Researcher: Which surface does this antibody Fv cover on its target, a bacterial winged helix-turn-helix domain-containing protein?

Target: MLTVKIGENAGLVWNALQGGALSTKALKKATKLKEADLNLALGWLAREDKIGFEVTDAETLVSLK

Starting Fv: VH: EVQLVQSGAEVKKPGASVKVSCKASGYTSTSQPTHWVRQAPGQGLEWIGYIFAGTGLTTYARKFQGRVTMTADTSTSTVYMELSSLRSEDTAVYYCARPSVYIPLALAYWGQGTLVTVSS VL: DVQVTQSPSSLSASVGDRVTITCRSSQSVQDIKGTNYLSWYLHKPGKAPQLLIYEASNRASGVPDRFSGSGSGTDFTLTISSLQPEDFATYYCQQSRIPPWTFGQGTKVEIK

Predicted starting complex, target first:
Amino acid sequence: MLTVKIGENAGLVWNALQGGALSTKALKKATKLKEADLNLALGWLAREDKIGFEVTDAETLVSLK
Amino acid sequence: EVQLVQSGAEVKKPGASVKVSCKASGYTSTSQPTHWVRQAPGQGLEWIGYIFAGTGLTTYARKFQGRVTMTADTSTSTVYMELSSLRSEDTAVYYCARPSVYIPLALAYWGQGTLVTVSS
Amino acid sequence: DVQVTQSPSSLSASVGDRVTITCRSSQSVQDIKGTNYLSWYLHKPGKAPQLLIYEASNRASGVPDRFSGSGSGTDFTLTISSLQPEDFATYYCQQSRIPPWTFGQGTKVEIK
């Protein structure tokens, strides 16, 4: 079920962020998620107010709130 | 109270591998990682990487990428660090370390250290 | 990677002296909430490192109040207000905002 998959991927991303802030590129590498799956997981976490973003010219850095 | 107990000292020849264990007792969060840090004689502390035991996710310092593998056995609350292709400069005391539940981005708990000696 | 550099590399001091050690990071270790992820550790030969300060200025449990941390962004200071015999050790700063976590090279505080 897609909703279950998104939730599980969100848990993986949330866990990866427990060691510090990661760029979206670093998150993709650490979690081995496809970009589309990573973006859906980030959307889930953002909706739950669990993450923040810092956008620069070069990258988007994701951190836990 | 968290206690981290490491396996004993090792003597290895160049080219071999070493696998150091770190067993946790007391309360630990499954969402927080176990880190490995080493200190070679006369040198400073050097971060190697960490592992999240529950998910198996790892992050390694660039210097160790390709030579280090971290694994976990959640049934025994034990984490392992394996370093391959050993050289004399890998001689060091290896520490495992963990954050506390309340201080997630600092290393509050440390193992006693494991001396790994690499010599011909 | 975020590099952290300590100054001085070593110093000699007497019991009772005020000691100041600085740490500079190559990029900010402050997050969007204003939290500075900079820690200080004490390390003696034959012993495991000991956490002294976390988030730049908070003393870890059991750490005497003669130890204090300050700073923000890229510049941080550890101060020992009155050096005690047990404080002769090597001190490390460490950033944890962005993996890989990185330690400074250390500052050895020696008895004069």

Modeller: It covers the end of a helix, from L12 to G19, the turn at G20, and neighbouring strands carrying A21, L22 and E54. All structures and binding effects here are model predictions, and experiments might show something different. Antibody residues are marked HC (heavy chain) or LC (light chain), unmarked residues are the target's, and numbering is sequential along each chain. Each candidate is built on and compared with the reference, the best design so far.

Researcher: What does HC L57W do in CDR-H2?

Modeller: Predicted binding is much weaker. Leucine rests against L12 and A16 on the helix, whereas the tryptophan candidate has no reliable pose. The large indole ring may not fit there.

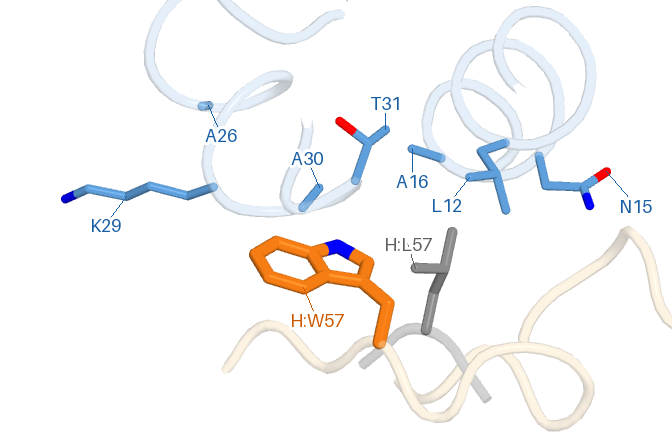
HC L57W near L12, A16 and A30, with the old side chain gray, the new one orange and target residues blue. Each close-up shows one of several predicted models, with close polar atoms joined by dashes; only those that persist from model to model count as bonds in the text.

Researcher: And LC I32L, in CDR-L1?

Modeller: It is predicted to bind better and becomes the reference. Both side chains lie against E54, so the contacts don't explain the gain. Moving the branch away from the backbone may ease the fit.

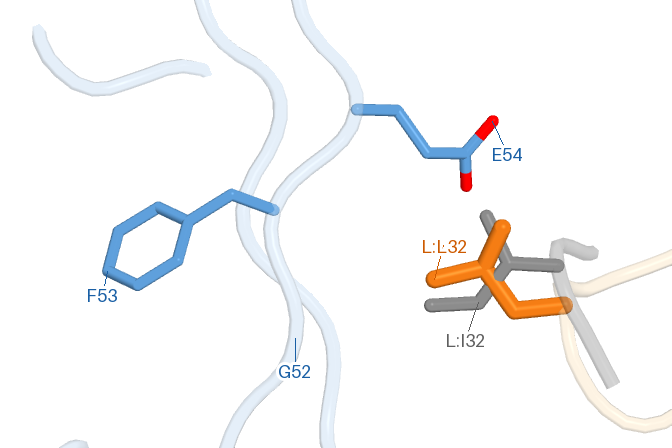
LC I32L beside G52, F53 and E54.

Researcher: What about HC L57I?

Modeller: The predicted effect is positive, and the mutation is kept. In the reference, leucine touches L12, N15 and A16; isoleucine retains only L12 and A16. Its shape may suit that small hydrophobic patch better.

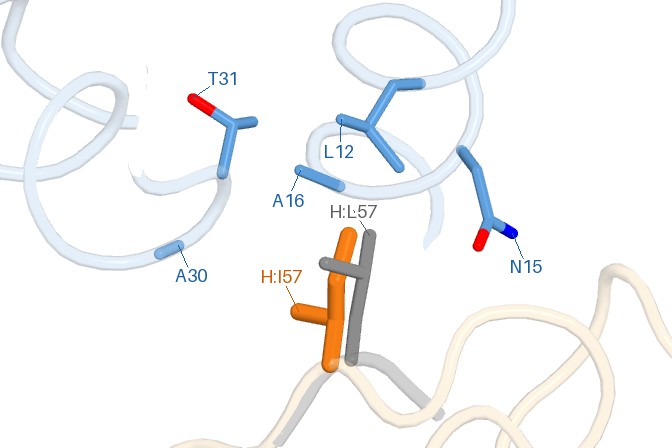
HC L57I with L12, N15 and A16.

Researcher: How does HC T55N/LC P99V fare?

Modeller: It is predicted to bind much worse. In CDR-H2, threonine contacts L12 and N15 and hydrogen-bonds to N15, while asparagine only grazes them. In CDR-L3, valine keeps proline's contacts with G20 and L22, drops G19 and adds a backbone hydrogen bond with A21. The HC S31 backbone bond to N15 and the LC L32 contact with E54 also disappear. This candidate alone cannot separate the two mutations.

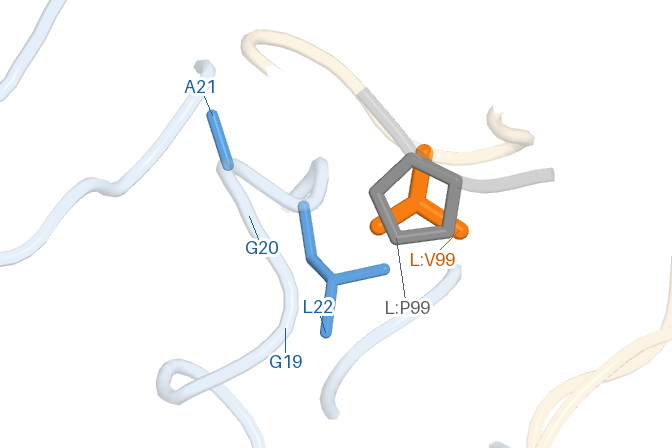
LC P99V beside G19, G20, A21 and L22.

Researcher: What happens with HC F52Y/HC I57L?

Modeller: The predicted effect is strongly negative. The CDR-H2 phenylalanine lies over N15, A16 and Q18, and isoleucine over L12 and A16, but this candidate cannot be placed with confidence. Leucine is accommodated in earlier designs, so tyrosine's added hydroxyl is a suspect, though it is not isolated.

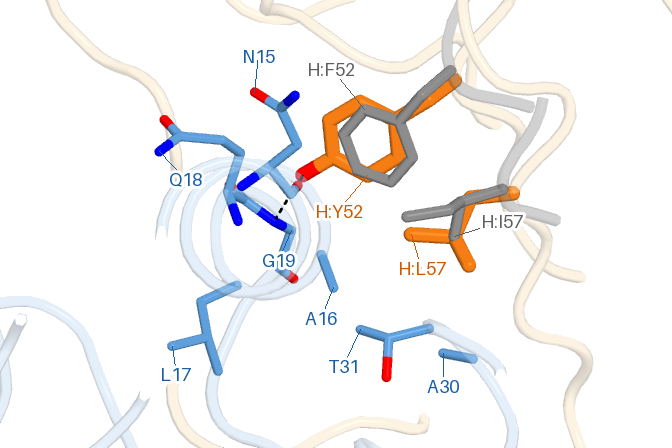
HC F52Y/HC I57L near N15, A16, Q18 and A30.

Researcher: And LC P99V by itself?

Modeller: Predicted binding is about the same, so the reference stays. Valine, which has the backbone NH that proline lacks, again trades the G19 contact for a bond with A21. LC I98 gains contact with L61, and HC S31 loses its bond to N15. This points to HC T55N as the likely liability in the earlier pair.

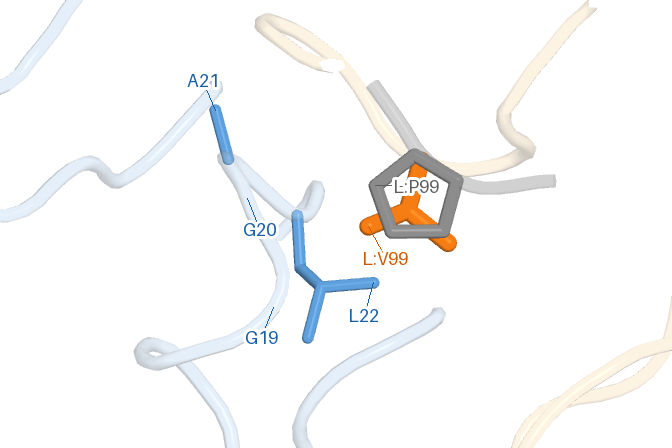
LC P99V with the target stretch from G19 to L22.

Researcher: What about HC S31Q/LC W101Y?

Modeller: Predicted binding is far weaker. The CDR-H1 serine touches W14 and makes a backbone hydrogen bond to N15, and the CDR-L3 tryptophan bonds to the G19 backbone. Tyrosine may not reproduce the indole's bonding geometry, but no dependable pose emerges, and either mutation could be responsible.

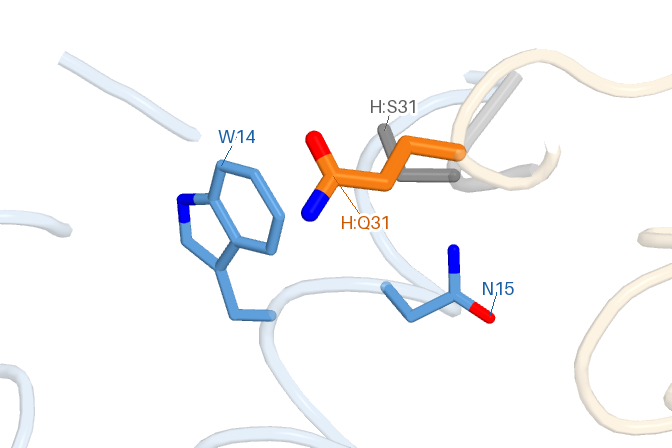
HC S31Q laid onto the earlier design's pose, near W14 and N15.

Researcher: How does LC Y37Q/LC P99V compare?

Modeller: Predicted binding is stronger, and both mutations enter the reference. Neither tyrosine nor glutamine at LC 37 touches the target consistently. Valine again contacts G20 and L22 and bonds with A21. LC L32 shifts from E54 to S63 and K65, and LC R97 gains a hydrogen bond to S63. Since valine alone is neutral, glutamine probably helps indirectly, alone or with valine, perhaps by letting the light-chain loops settle differently.

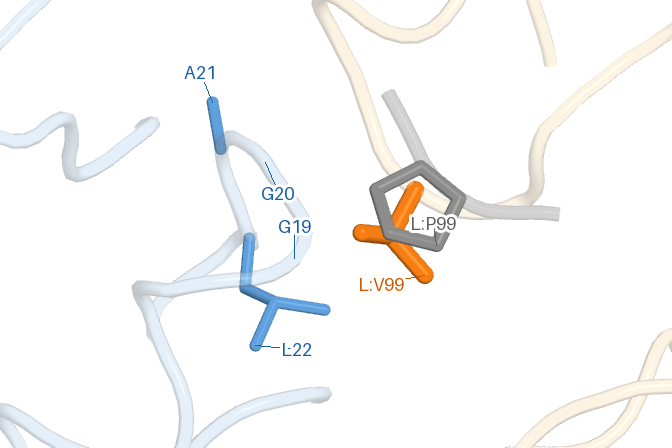
LC P99V next to G20, A21 and L22.

Researcher: What does HC T55M do?

Modeller: It is predicted to bind far worse. Methionine still touches L12 and N15 but lacks threonine's hydrogen bond to N15, and HC F52 loses its N15 contact too. Taken with the asparagine candidate, this suggests that a short side chain with a well-placed hydroxyl suits the site.

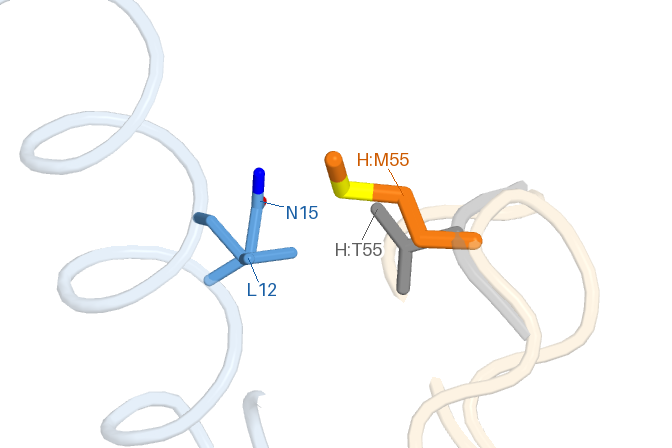
HC T55M beside L12 and N15.

Researcher: And HC F52L?

Modeller: Predicted binding is much weaker. Leucine keeps the ring's contact with N15 but misses Q18, and HC T55 loses its bond to N15. A new HC Y50 bond to the A16 backbone and an LC W101 contact with G19 don't compensate. A flat ring probably covers this helix face better.

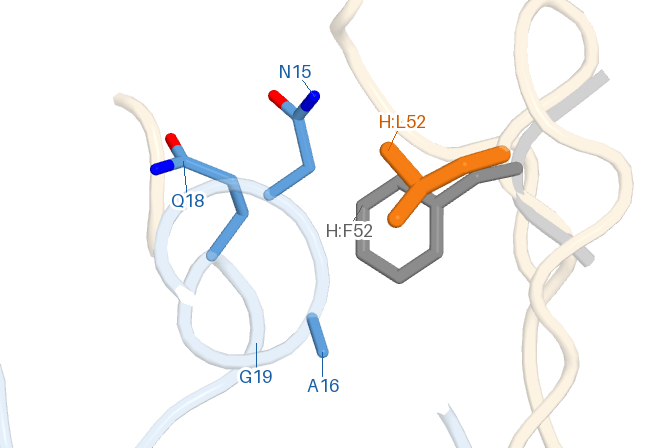
HC F52L with N15, A16, Q18 and G19.

Researcher: What about HC Y102R, in CDR-H3?

Modeller: The predicted effect is roughly neutral, and the reference keeps tyrosine. Neither residue makes lasting contact with the target, which may be why the added charge matters little.

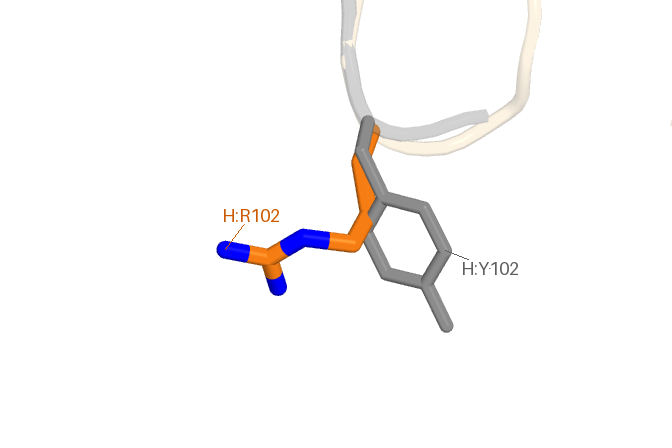
HC Y102R, with no target residue close enough to draw.

Researcher: How does HC Y50R, in CDR-H2, fare?

Modeller: The predicted effect is strongly negative. Tyrosine lies against G19; arginine instead hydrogen-bonds to the A16 backbone. LC W101 gains packing against G19, while LC R97 loses its bond to S63. Glycine leaves the backbone exposed, and a ring may cover it better than a flexible, charged chain.

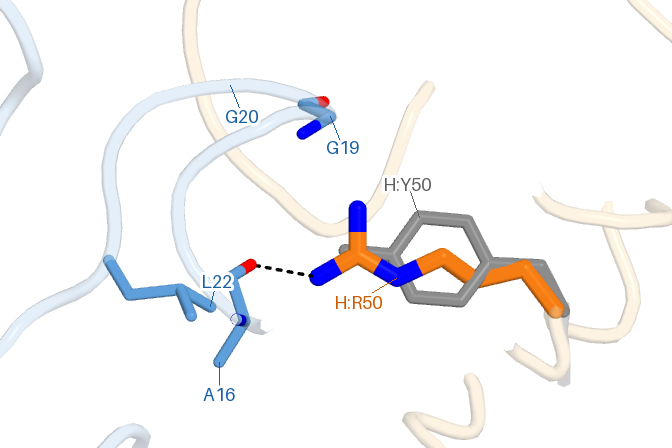
HC Y50R near A16, G19, G20 and L22.

Researcher: What happens with HC S31L/LC V99E?

Modeller: This candidate is predicted to bind much worse. In the reference, serine bonds to N15, and valine contacts G20 and L22 and bonds with A21; with both replaced, the pose is uncertain. A charge beside hydrophobic L22 could be costly, as could extra bulk at HC 31, but neither is isolated.

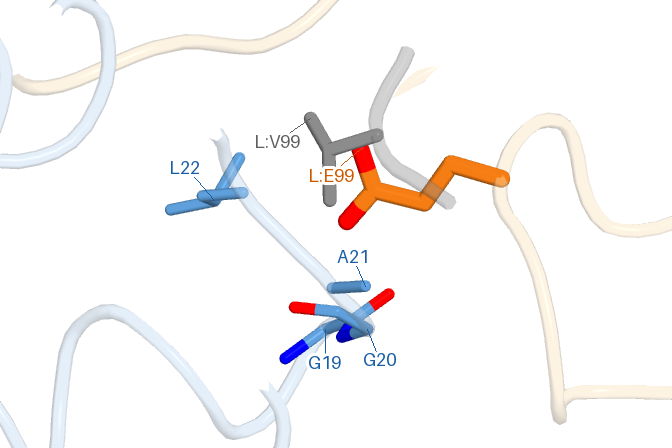
LC V99E beside G20, A21 and L22.

Researcher: And HC L105V/LC W101F?

Modeller: Predicted binding is far weaker. Both original residues meet G19, the CDR-H3 leucine by packing and the tryptophan by a hydrogen bond. Valine is shorter and phenylalanine has no side-chain donor, so either might matter, but there is no trustworthy pose to inspect.

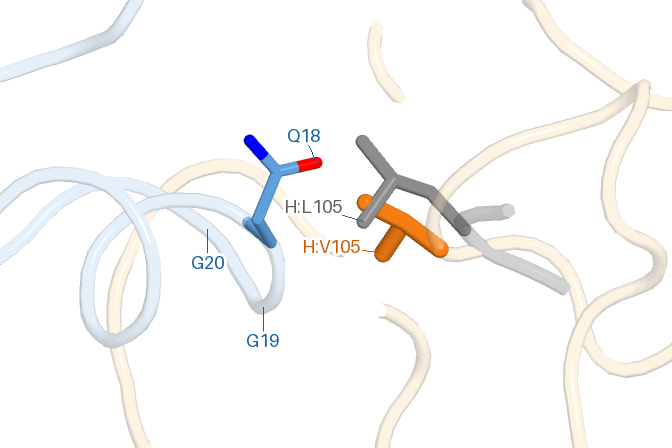
HC L105V near Q18, G19 and G20.

Researcher: What does LC R97Y do in CDR-L3?

Modeller: Predicted binding is essentially unchanged, and arginine stays. Tyrosine preserves the backbone bond with A21 and the hydrogen bond to S63, replaces the E54 salt bridge with a hydrogen bond, and leans on A21 and S63. The added packing may offset the lost charge pairing.

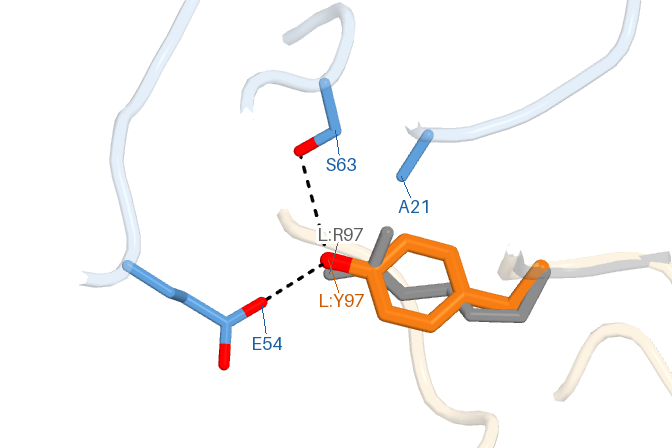
LC R97Y with A21, E54 and S63.

Researcher: What about HC L105I?

Modeller: It is predicted to bind much worse. Leucine reaches G19, whereas isoleucine holds no consistent target contact, and LC R97 loses its bond to S63. The two isomers are the same size, so the position of the branch seems to matter.

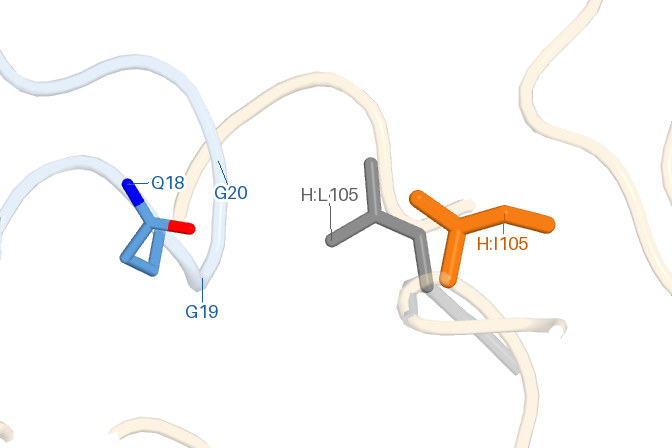
HC L105I near Q18, G19 and G20.

Researcher: How does HC Y50F/LC R97Y compare?

Modeller: Predicted binding is weaker. Phenylalanine touches G19 as tyrosine does, and LC Y97 repeats its contacts with A21, E54 and S63. Because LC R97Y alone is neutral, losing the HC Y50 hydroxyl is the likelier cause, though the contacts don't show why.

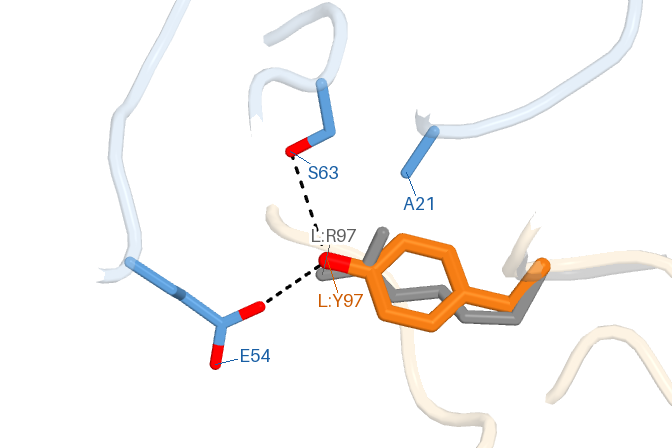
LC R97Y beside A21, E54 and S63.

Researcher: Which design is best overall?

Modeller: The one carrying HC L57I/LC I32L/LC Y37Q/LC P99V, which is predicted to bind much better than the start. Its confidently modelled interface also has HC I57 reaching A30, LC L32 touching G52, LC I98 against L61, and framework residue HC Q65 hydrogen-bonding to K29.

Final Fv: VH: EVQLVQSGAEVKKPGASVKVSCKASGYTSTSQPTHWVRQAPGQGLEWIGYIFAGTGITTYARKFQGRVTMTADTSTSTVYMELSSLRSEDTAVYYCARPSVYIPLALAYWGQGTLVTVSS VL: DVQVTQSPSSLSASVGDRVTITCRSSQSVQDLKGTNQLSWYLHKPGKAPQLLIYEASNRASGVPDRFSGSGSGTDFTLTISSLQPEDFATYYCQQSRIVPWTFGQGTKVEIK

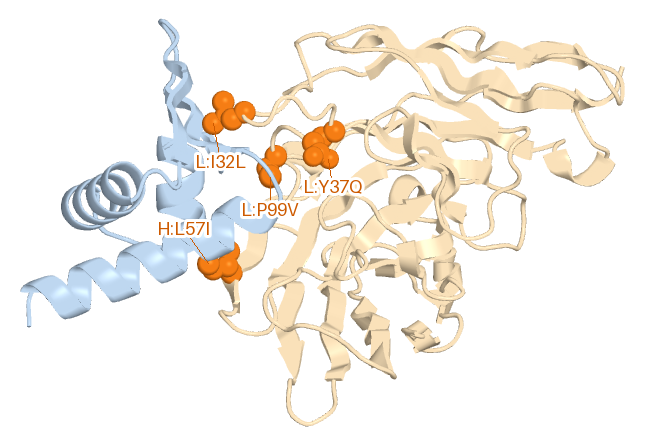
The whole final complex, with the target pale blue, the binder pale orange and side chains that differ from the start as orange spheres.

Researcher: What does this target want from a binder?

Modeller: Along the helix, the predictions favor closely fitted side chains: phenylalanine at HC 52 over N15 and Q18, threonine at HC 55 bonding to N15, and isoleucine at HC 57 against L12 and A16. Around G19, they favor tyrosine at HC 50 and leucine at HC 105. The hydrogen-bonding LC W101 and the small HC S31 also look worth keeping, though that evidence comes only from paired mutations.

The strand side appears more tolerant. LC 97 accepts arginine or tyrosine, both bonding with A21, E54 and S63. Leucine is favored at LC 32, as is valine at LC 99 when paired with glutamine at LC 37.

The predictions argue against great bulk at HC 57, longer side chains at HC 55, removing the rings at HC 50 or HC 52, branching next to the backbone at HC 105 and, less certainly, a negative charge at LC 99.